# Side-chain replacements in an antibody against a RelE-family toxin

The surface this antibody covered was largely a stretch of loops and short helical segments, rich in lysine and arginine, with a few aromatic and aliphatic side chains among them. It belonged to a RelE-family toxin from a toxin-antitoxin system.

The target sequence was: MTYSNTLSRIERKQNMNYTVEFDSELLEQFPQEVHLAYKKTISKKIIEHLDHNFFRIKPVRTRSAKGIYEMKVNIDKKNYRIAFTLKKNHVFIFYISPNLQKIVFDKEVNKQIK

The starting antibody Fv was: VH: EVQLVQSGAEVKKPGASVKVSCKASGYTFTEYETHWVRQAPGQGLEWIGYIDPDDGETTYRRKFQGRVTMTADTSTSTVYMELSSLRSEDTAVYYCARAGRNGLDFHYFDYWGQGTLVTVSS VL: DVQVTQSPSSLSASVGDRVTITCRSSQSLEYELGKSLLSWYLHKPGKAPQLLIYEASTRASGVPDRFSGSGSGTDFTLTISSLQPEDFATYYCQQTWNYPSTFGQGTKVEIK

Computed backbone of the complex, before any changes:
């Protein structure tokens, strides 16, 4: 085990009290009756990844913006990528797409940010 | 102990394909991206692309798009890189490397394979 | 694409010399205040590249303290404070800000 990798994991655990906010239009493509369940599933998975599976969270490549990340999530047997910001311990989820190709997803996200 | 052990040297003719293996040990294979870098004779280091063995996600440098395929076998902790339609300028030493992370934004290649010489000659 | 350019392409030095190599990026590599996505590697013929510095200034585990990195944004420097016989090699900077990830052209440090 390399010492630097161990320190990175320890440092990440110090920020375990995350709050999760969803863009009000994020789940419009889904029936209203599943919105609460989907929010709970996404929140649980993103916190789990931030705490224990850090390798599953990757930056969205942008020219001008930092602090935009993405991860894959499975919801009702279908895979999606979600985009979110992380400032301190506050997560804001603002985009979801069934496009799983990283290059395509990153291009879509860049169209959403100004 | 982290190790990346690559397959042996290859001699190929133009137009053929080569498949180089990179067997990982000493770490959780699915937690780290594996990147490929090559060095042609008298040249610097050139990044080829990466694979995430957790889900098979890949990204390739544009000049290799359509000629390179990376795959991962989690049961053997082995990454493969296949390069097709070989040309003489593909003669190079090919390295696999593990990408370590510090925080969400940073990657660095902390462990490298020993290199695989691929020679493309008529 | 993000380009990184090293200077000089080669240099001759003696054991004990202070050596300075620069790397300039075509755009900012700063991802967090004071942290940049720039790494330095040492490469000897017949051997795998070896990580020296990451995040512009953080020394990798096991790397002697004679190696130091500095700079942020677009301008970066690798310094070897007192060159040792094992330090004659080619040095590369690398950006990981964007794909494709790119290396500098290399700086060959030769014995005088």
């Amino acid at each position: 085990m390399t010492y630097s990798n161990t320190l990175s994991r320890i440092e990440r655990k110090q920020n375990m009290n995350y709050t999760v906010e969803f863009d009000s239009e994020l789940l419009e493509q889904f029936p209203q009756e599943v919105h609460l369940a989907y929010k709970k599933t996404i929140s649980k998975k993103i916190i789990e990844h931030l705490d224990h599976n850090f390798f599953r969270i990757k930056p969205v490549r942008t020219r001008s913006a930092k602090g935009i990340y993405e991860m894959k999530v499975n919801i009702d047997k279908k895979n999606y990528r979600i985009a979110f910001t992380l400032k301190k311990n506050h997560v804001f989820i603002f985009y979801i797409s069934p496009n799983l190709q990283k290059i395509v997803f990153d291009k879509e996200v860049n169209k959403q940010i100004k | 102990e982290v190790q990346l052990v690559q397959s042996g040297a290859e001699v190929k003719k133009p137009g053929a394909s080569v498949k180089v293996s990179c067997k990982a040990s000493g770490y959780t294979f699915t937690e780290y991206e594996t990147h490929w870098v090559r060095q042609a004779p008298g040249q610097g280091l050139e990044w080829i692309g990466y694979i995430d063995p957790d889900d098979g996600e890949t990204t390739y440098r544009r000049k290799f798009q359509g000629r390179v395929t990376m795959t991962a076998d989690t049961s053997t902790s082995t990454v493969y890189m296949e390069l097709s339609s070989l040309r003489s300028e593909d003669t190079a030493v090919y390295y696999c490397a593990r990408a370590g992370r510090n925080g969400l934004d940073f990657h660095y290649f902390d462990y490298w394979g020993q290199g695989t010489l691929v020679t493309v000659s008529s | 694409d993000v380009q990184v350019t090293q200077s000089p392409s080669s240099l001759s030095a003696s054991v004990g010399d202070r050596v300075t190599i620069t790397c300039r990026s075509s755009q900012s590599l700063e991802y967090e205040l004071g942290k940049s996505l720039l790494s330095w590697y040492l490469h000897k013929p017949g051997k795998a590249p070896q990580l020296l510095i990451y995040e512009a200034s953080t020394r990798a585990s096991g790397v002697p303290d004679r190696f130091s990195g500095s700079g942020s944004g677009t301008d970066f420097t690798l310094t070897i404070s007192s060159l040792q016989p094992e330090d004659f090699a080619t040095y590369y900077c690398q950006q990981t800000w964007n794909y494709p990830s790119t290396f500098g052209q290399g700086t060959k440090v030769e014995i005088k």

We'll mark heavy-chain residues H: and light-chain residues L:, leaving target residues without a prefix. Numbering is sequential along each chain. Every structure and binding change here was predicted by computation, and none was measured.

At the start, acidic residues in CDR-H2 formed salt bridges with R56, K58, K72 and R81. CDR-H3 met F54, F55, I57 and Y69, while light-chain aromatics rested against R61 and K66. Each variant was built on the best design so far, which we'll call the template.

## H:R101S

Grafting H:R101S onto the template greatly loosened its predicted grip. This CDR-H3 arginine had hydrogen-bonded to the backbone of F54, F55 and I57. Serine was probably too short to reach those atoms, and the variant had no reliable pose. The arginine stayed.

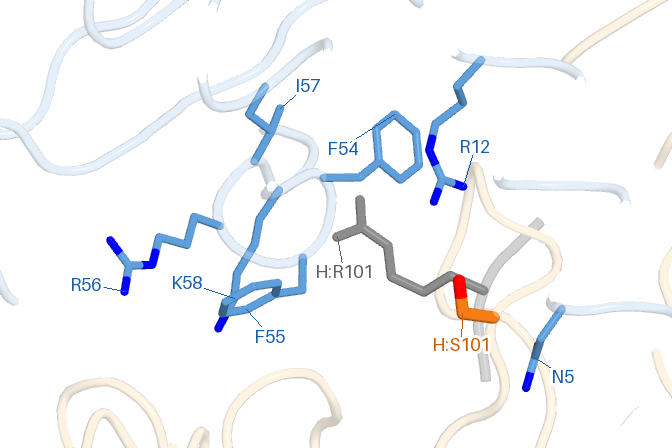
H:R101S is overlaid on the template's pose near F54, F55 and I57, with the old side chain gray, the new one orange and target residues blue. Only one of the repeated predictions is pictured each time, with dashes for its possible hydrogen bonds; the description keeps to bonds found in a majority of the models.

## H:G103K

For modelled binding, H:G103K was very harmful. The glycine, also in CDR-H3, had only grazed F54, and with lysine the antibody could not be placed with confidence. The loop may have needed glycine's small size or backbone freedom. The template was unchanged.

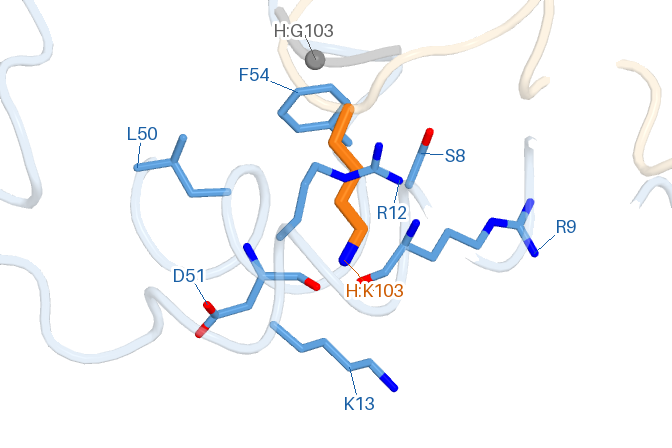
H:G103K is overlaid near target R12, L50 and F54.

## H:G103V and L:E30D

Our model suggested that H:G103V with L:E30D severely hindered recognition, so neither was kept. No dependable complex emerged. L:E30, in CDR-L1, had lacked any lasting contact, which made losing the glycine beside F54 the likelier cause, though this pair could not separate the two effects.

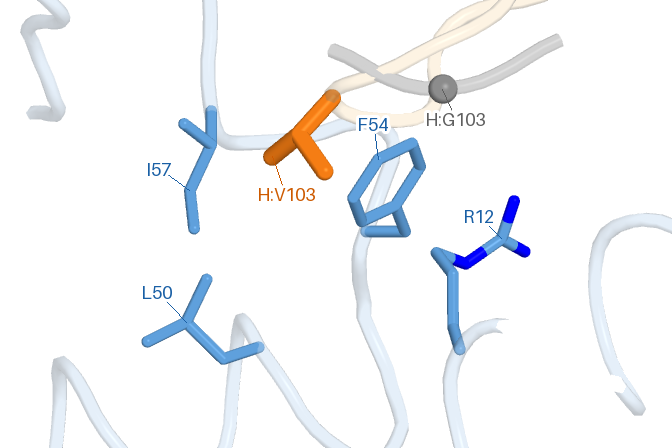
H:G103V is overlaid near target L50, F54 and I57.

## H:Y32H

Putting H:Y32H into CDR-H1 sharply weakened the predicted hold, and the tyrosine stayed. It had made no persistent target contact, yet the pose became uncertain without it. The contacts did not explain this; perhaps the ring supported the surrounding loops.

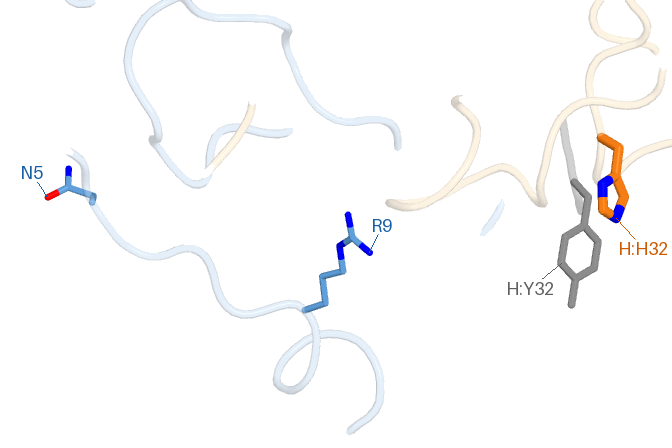
H:Y32H is shown with target N5 and R9.

## H:Y108E

For computed binding, H:Y108E was highly damaging and was dropped. This CDR-H3 tyrosine had not steadily touched the target either, and the variant found no convincing pose. Exchanging a ring for a charge may have disturbed the antibody's own packing.

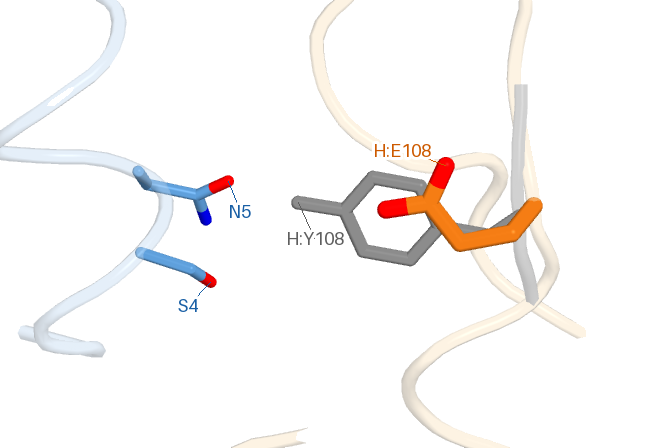
H:Y108E is overlaid near target S4 and N5.

## L:W97Y

The model indicated that L:W97Y hindered recognition. The CDR-L3 tryptophan had lain against K66, and with tyrosine the placement became doubtful. The broader indole plausibly covered the lysine's hydrocarbon stem better. The template kept its tryptophan.

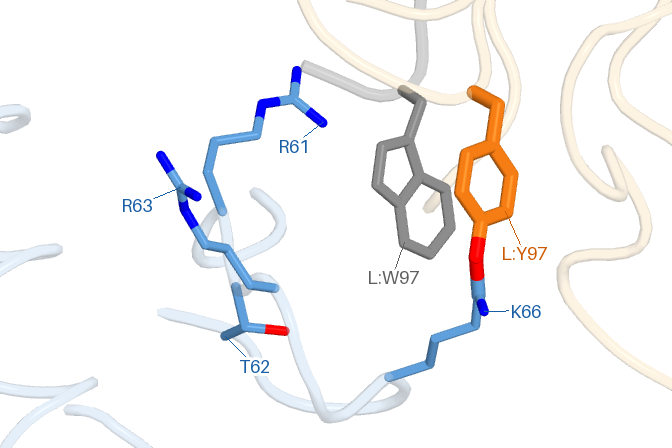
L:W97Y is shown with target R61, T62, R63 and K66.

## L:N98D and L:S101Y

Grafting L:N98D and L:S101Y onto CDR-L3 improved the predicted grip, and this variant became the template. L:N98 had brushed R61 and T62, whereas the aspartate brushed only R61. Neither serine nor tyrosine at L:101 held a steady contact in this comparison, and the pose shifted. Negative charge near an arginine may have helped, but neither replacement could be credited alone.

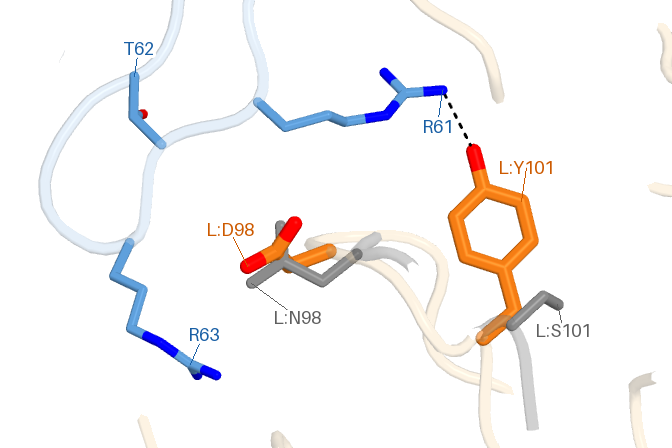
L:N98D and L:S101Y are shown with target R61, T62 and R63.

## L:Y54F

For predicted binding, L:Y54F was essentially inconsequential and was not carried forward. The pose moved, but neither ring at this framework position engaged the target consistently, so the hydroxyl seemed dispensable.

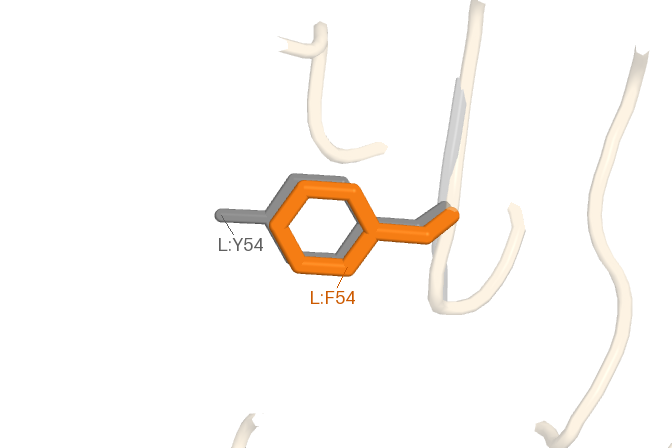
L:Y54F is shown in the variant's pose, with no target residue close enough to draw.

## H:D105P

Our model suggested that H:D105P badly impaired recognition. The CDR-H3 aspartate had leaned on Y69 and hydrogen-bonded to it, while proline left no trustworthy pose. It removed the bonding group and may also have distorted the loop. The aspartate remained.

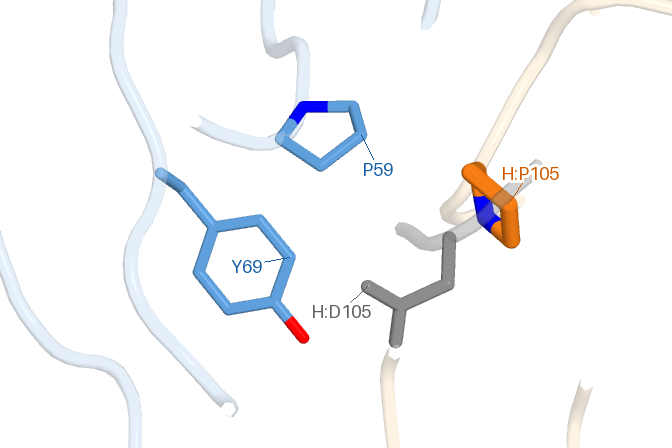
H:D105P is shown with target P59 and Y69.

## H:F106E

Adding H:F106E tightened the predicted grip and gave a new template. Neither side chain at this CDR-H3 position kept a direct contact, but the pose shifted and H:E33 gained a salt bridge to K58. The benefit may have been indirect, through that repositioning or a better charge match with the basic surface.

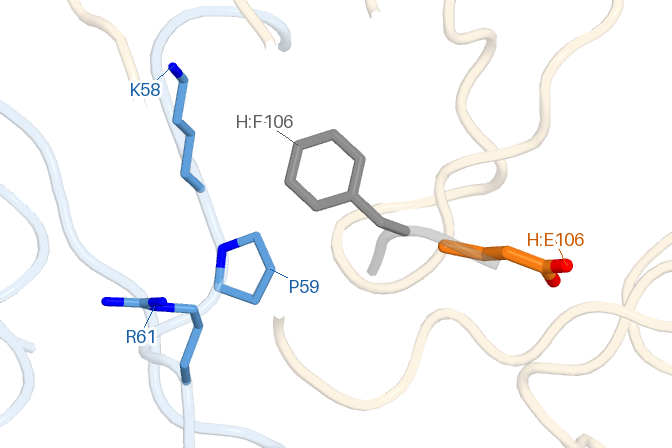
H:F106E is shown with target K58, P59 and R61.

## H:E31D

For modelled binding, H:E31D was harmful, so CDR-H1 kept its glutamate. The shorter acid still touched F55 and added a salt bridge to R56. R56 also gained contacts with H:D54 and the backbone of H:T30, and H:Y32 met F55. However, H:D54 left F55, and L:Q27 and L:W97 lost their hydrogen bonds to the R63 backbone. Those losses apparently outweighed the local gains.

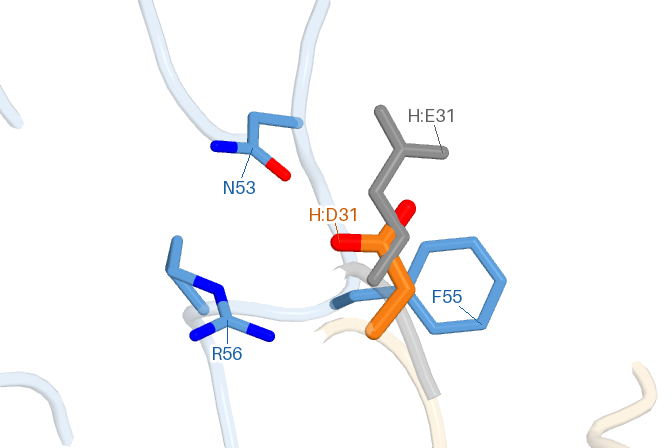
H:E31D is shown with target N53, F55 and R56.

## H:D105M

The model suggested that H:D105M hindered recognition, and it was set aside. Methionine spread across P59, K66 and Y69 in a shifted pose, but gave up the hydrogen bond to Y69. Taken with the proline result, this implied that aspartate's bond or charge mattered more than extra nonpolar contact.

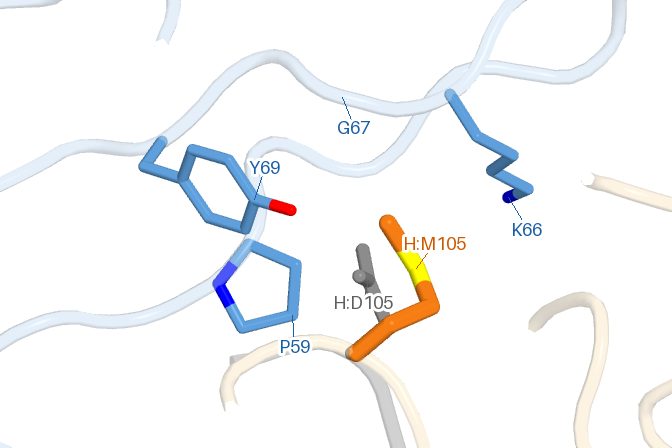
H:D105M is shown with target P59, K66 and Y69.

## H:H107Y

Grafting H:H107Y onto the template strengthened its predicted hold, and the replacement was carried forward. The CDR-H3 histidine had scarcely reached P59, whereas tyrosine settled against both P59 and R61. Its larger ring probably offered a better face to the proline ring and the long arginine side chain.

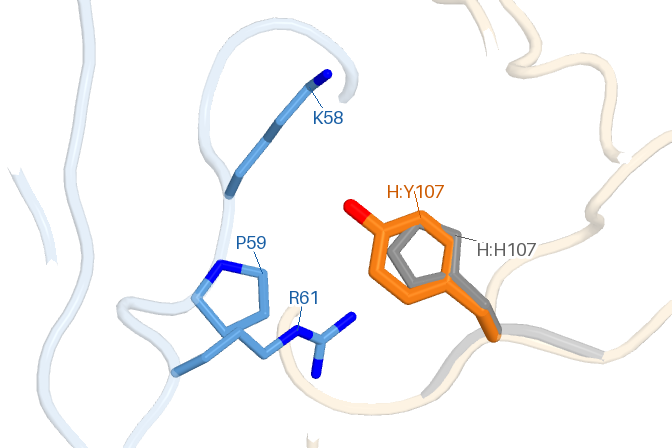
H:H107Y is shown in the variant's pose with target K58, P59 and R61.

## H:E31W and H:E57Y

For computed binding, H:E31W with H:E57Y was very harmful, and both were dropped. H:E31 had rested on F55. H:E57, in CDR-H2, had formed a salt bridge with R81 and lain against K102, hydrogen-bonding to its backbone. With both aromatics, no credible pose remained. Lost charge or added bulk, at either site, could have been responsible.

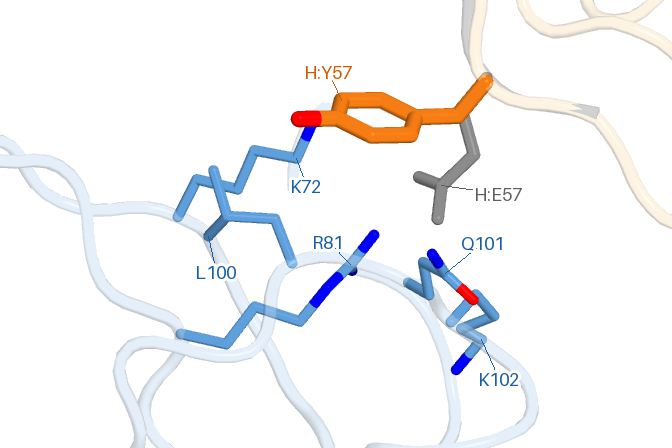
H:E57Y is overlaid near target K72, R81 and K102.

## L:Y99N

Our model indicated that L:Y99N greatly hindered recognition, so the template stood. The CDR-L3 tyrosine had pressed against R61, while asparagine met F55 in a different pose altogether. The ring's contact with R61 may have helped set the antibody's orientation.

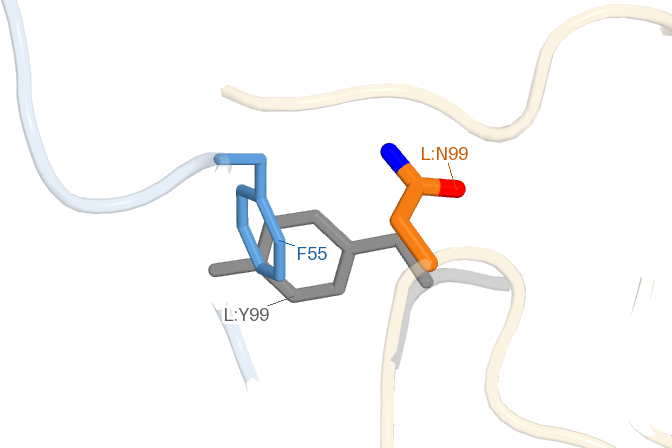
L:Y99N is shown in the variant's pose with target F55.

## L:Y54R

Introducing L:Y54R left the predicted grip about the same, and it was not retained. Like tyrosine and phenylalanine, arginine made no lasting target contact, consistent with this framework position lying outside the working interface.

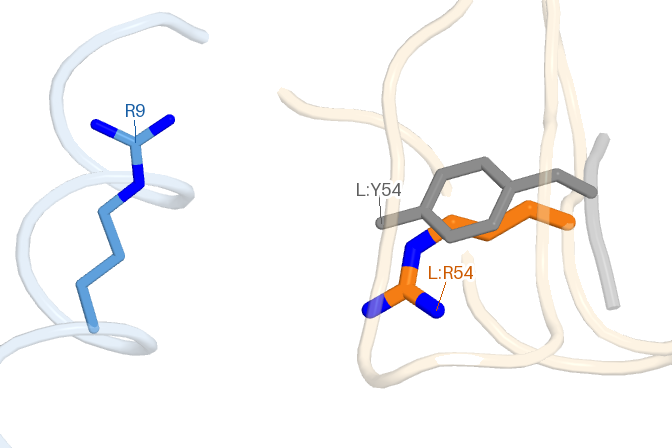
L:Y54R is shown with target R9.

## H:R101Y

For predicted binding, H:R101Y was severely harmful, and arginine stayed. Its hydrogen bonds to the backbone of F54 and I57 gave way to glancing contacts with R9 and F55. A new salt bridge from H:E57 to K72 did not compensate. Neither small serine nor bulky tyrosine seemed able to match arginine's combination of reach and hydrogen-bond donors.

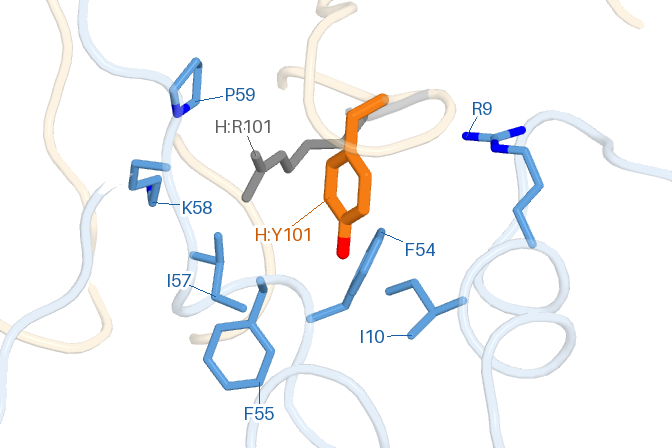
H:R101Y is shown with target R9, F54, F55 and I57.

## L:N98D, L:S101Y, H:F106E and H:H107Y together

The best design carried these four replacements and was predicted to bind far better than the start. In its confidently modelled interface, L:Y101 now lay against R61 and hydrogen-bonded to it.

Its sequence was: VH: EVQLVQSGAEVKKPGASVKVSCKASGYTFTEYETHWVRQAPGQGLEWIGYIDPDDGETTYRRKFQGRVTMTADTSTSTVYMELSSLRSEDTAVYYCARAGRNGLDEYYFDYWGQGTLVTVSS VL: DVQVTQSPSSLSASVGDRVTITCRSSQSLEYELGKSLLSWYLHKPGKAPQLLIYEASTRASGVPDRFSGSGSGTDFTLTISSLQPEDFATYYCQQTWDYPYTFGQGTKVEIK

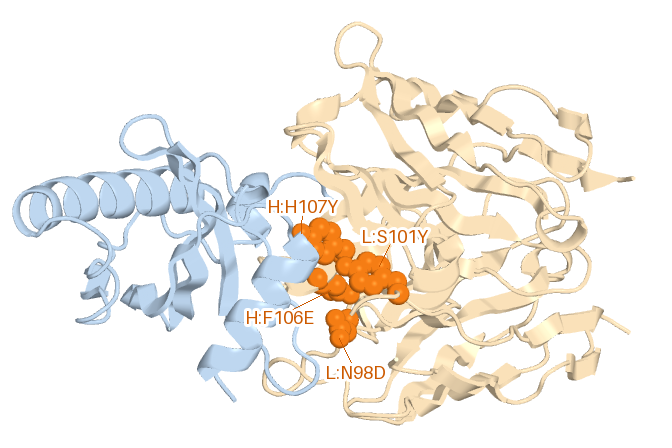
The final complex is shown with the target pale blue, the antibody pale orange and the replaced side chains as orange spheres.

So what did this target want? In CDR-H3, the predictions favored arginine at H:101 to bond the target's backbone, glycine at H:103 and aspartate at H:105 beside Y69. H:L104, never varied, covered the hydrophobic patch of F54, I57 and Y69. The predictions also favored large aromatics against P59, R61 and K66, supplied by H:Y107, L:Y99 and L:W97.

Around that core, the acids H:E33, H:D52, H:D54, H:D55 and H:E57 paired with the target's basic residues, though none was tested alone. Glutamate was preferred at H:31 and H:106, and L:D98 and L:Y101 were favored as a pair.

The predictions argued against crowding the glycine, trading hydrogen bonds for bulk and shrinking the contacting rings. They also warned against treating every residue without a contact as free to change: L:Y54 tolerated its replacements, but H:Y32 and H:Y108 did not.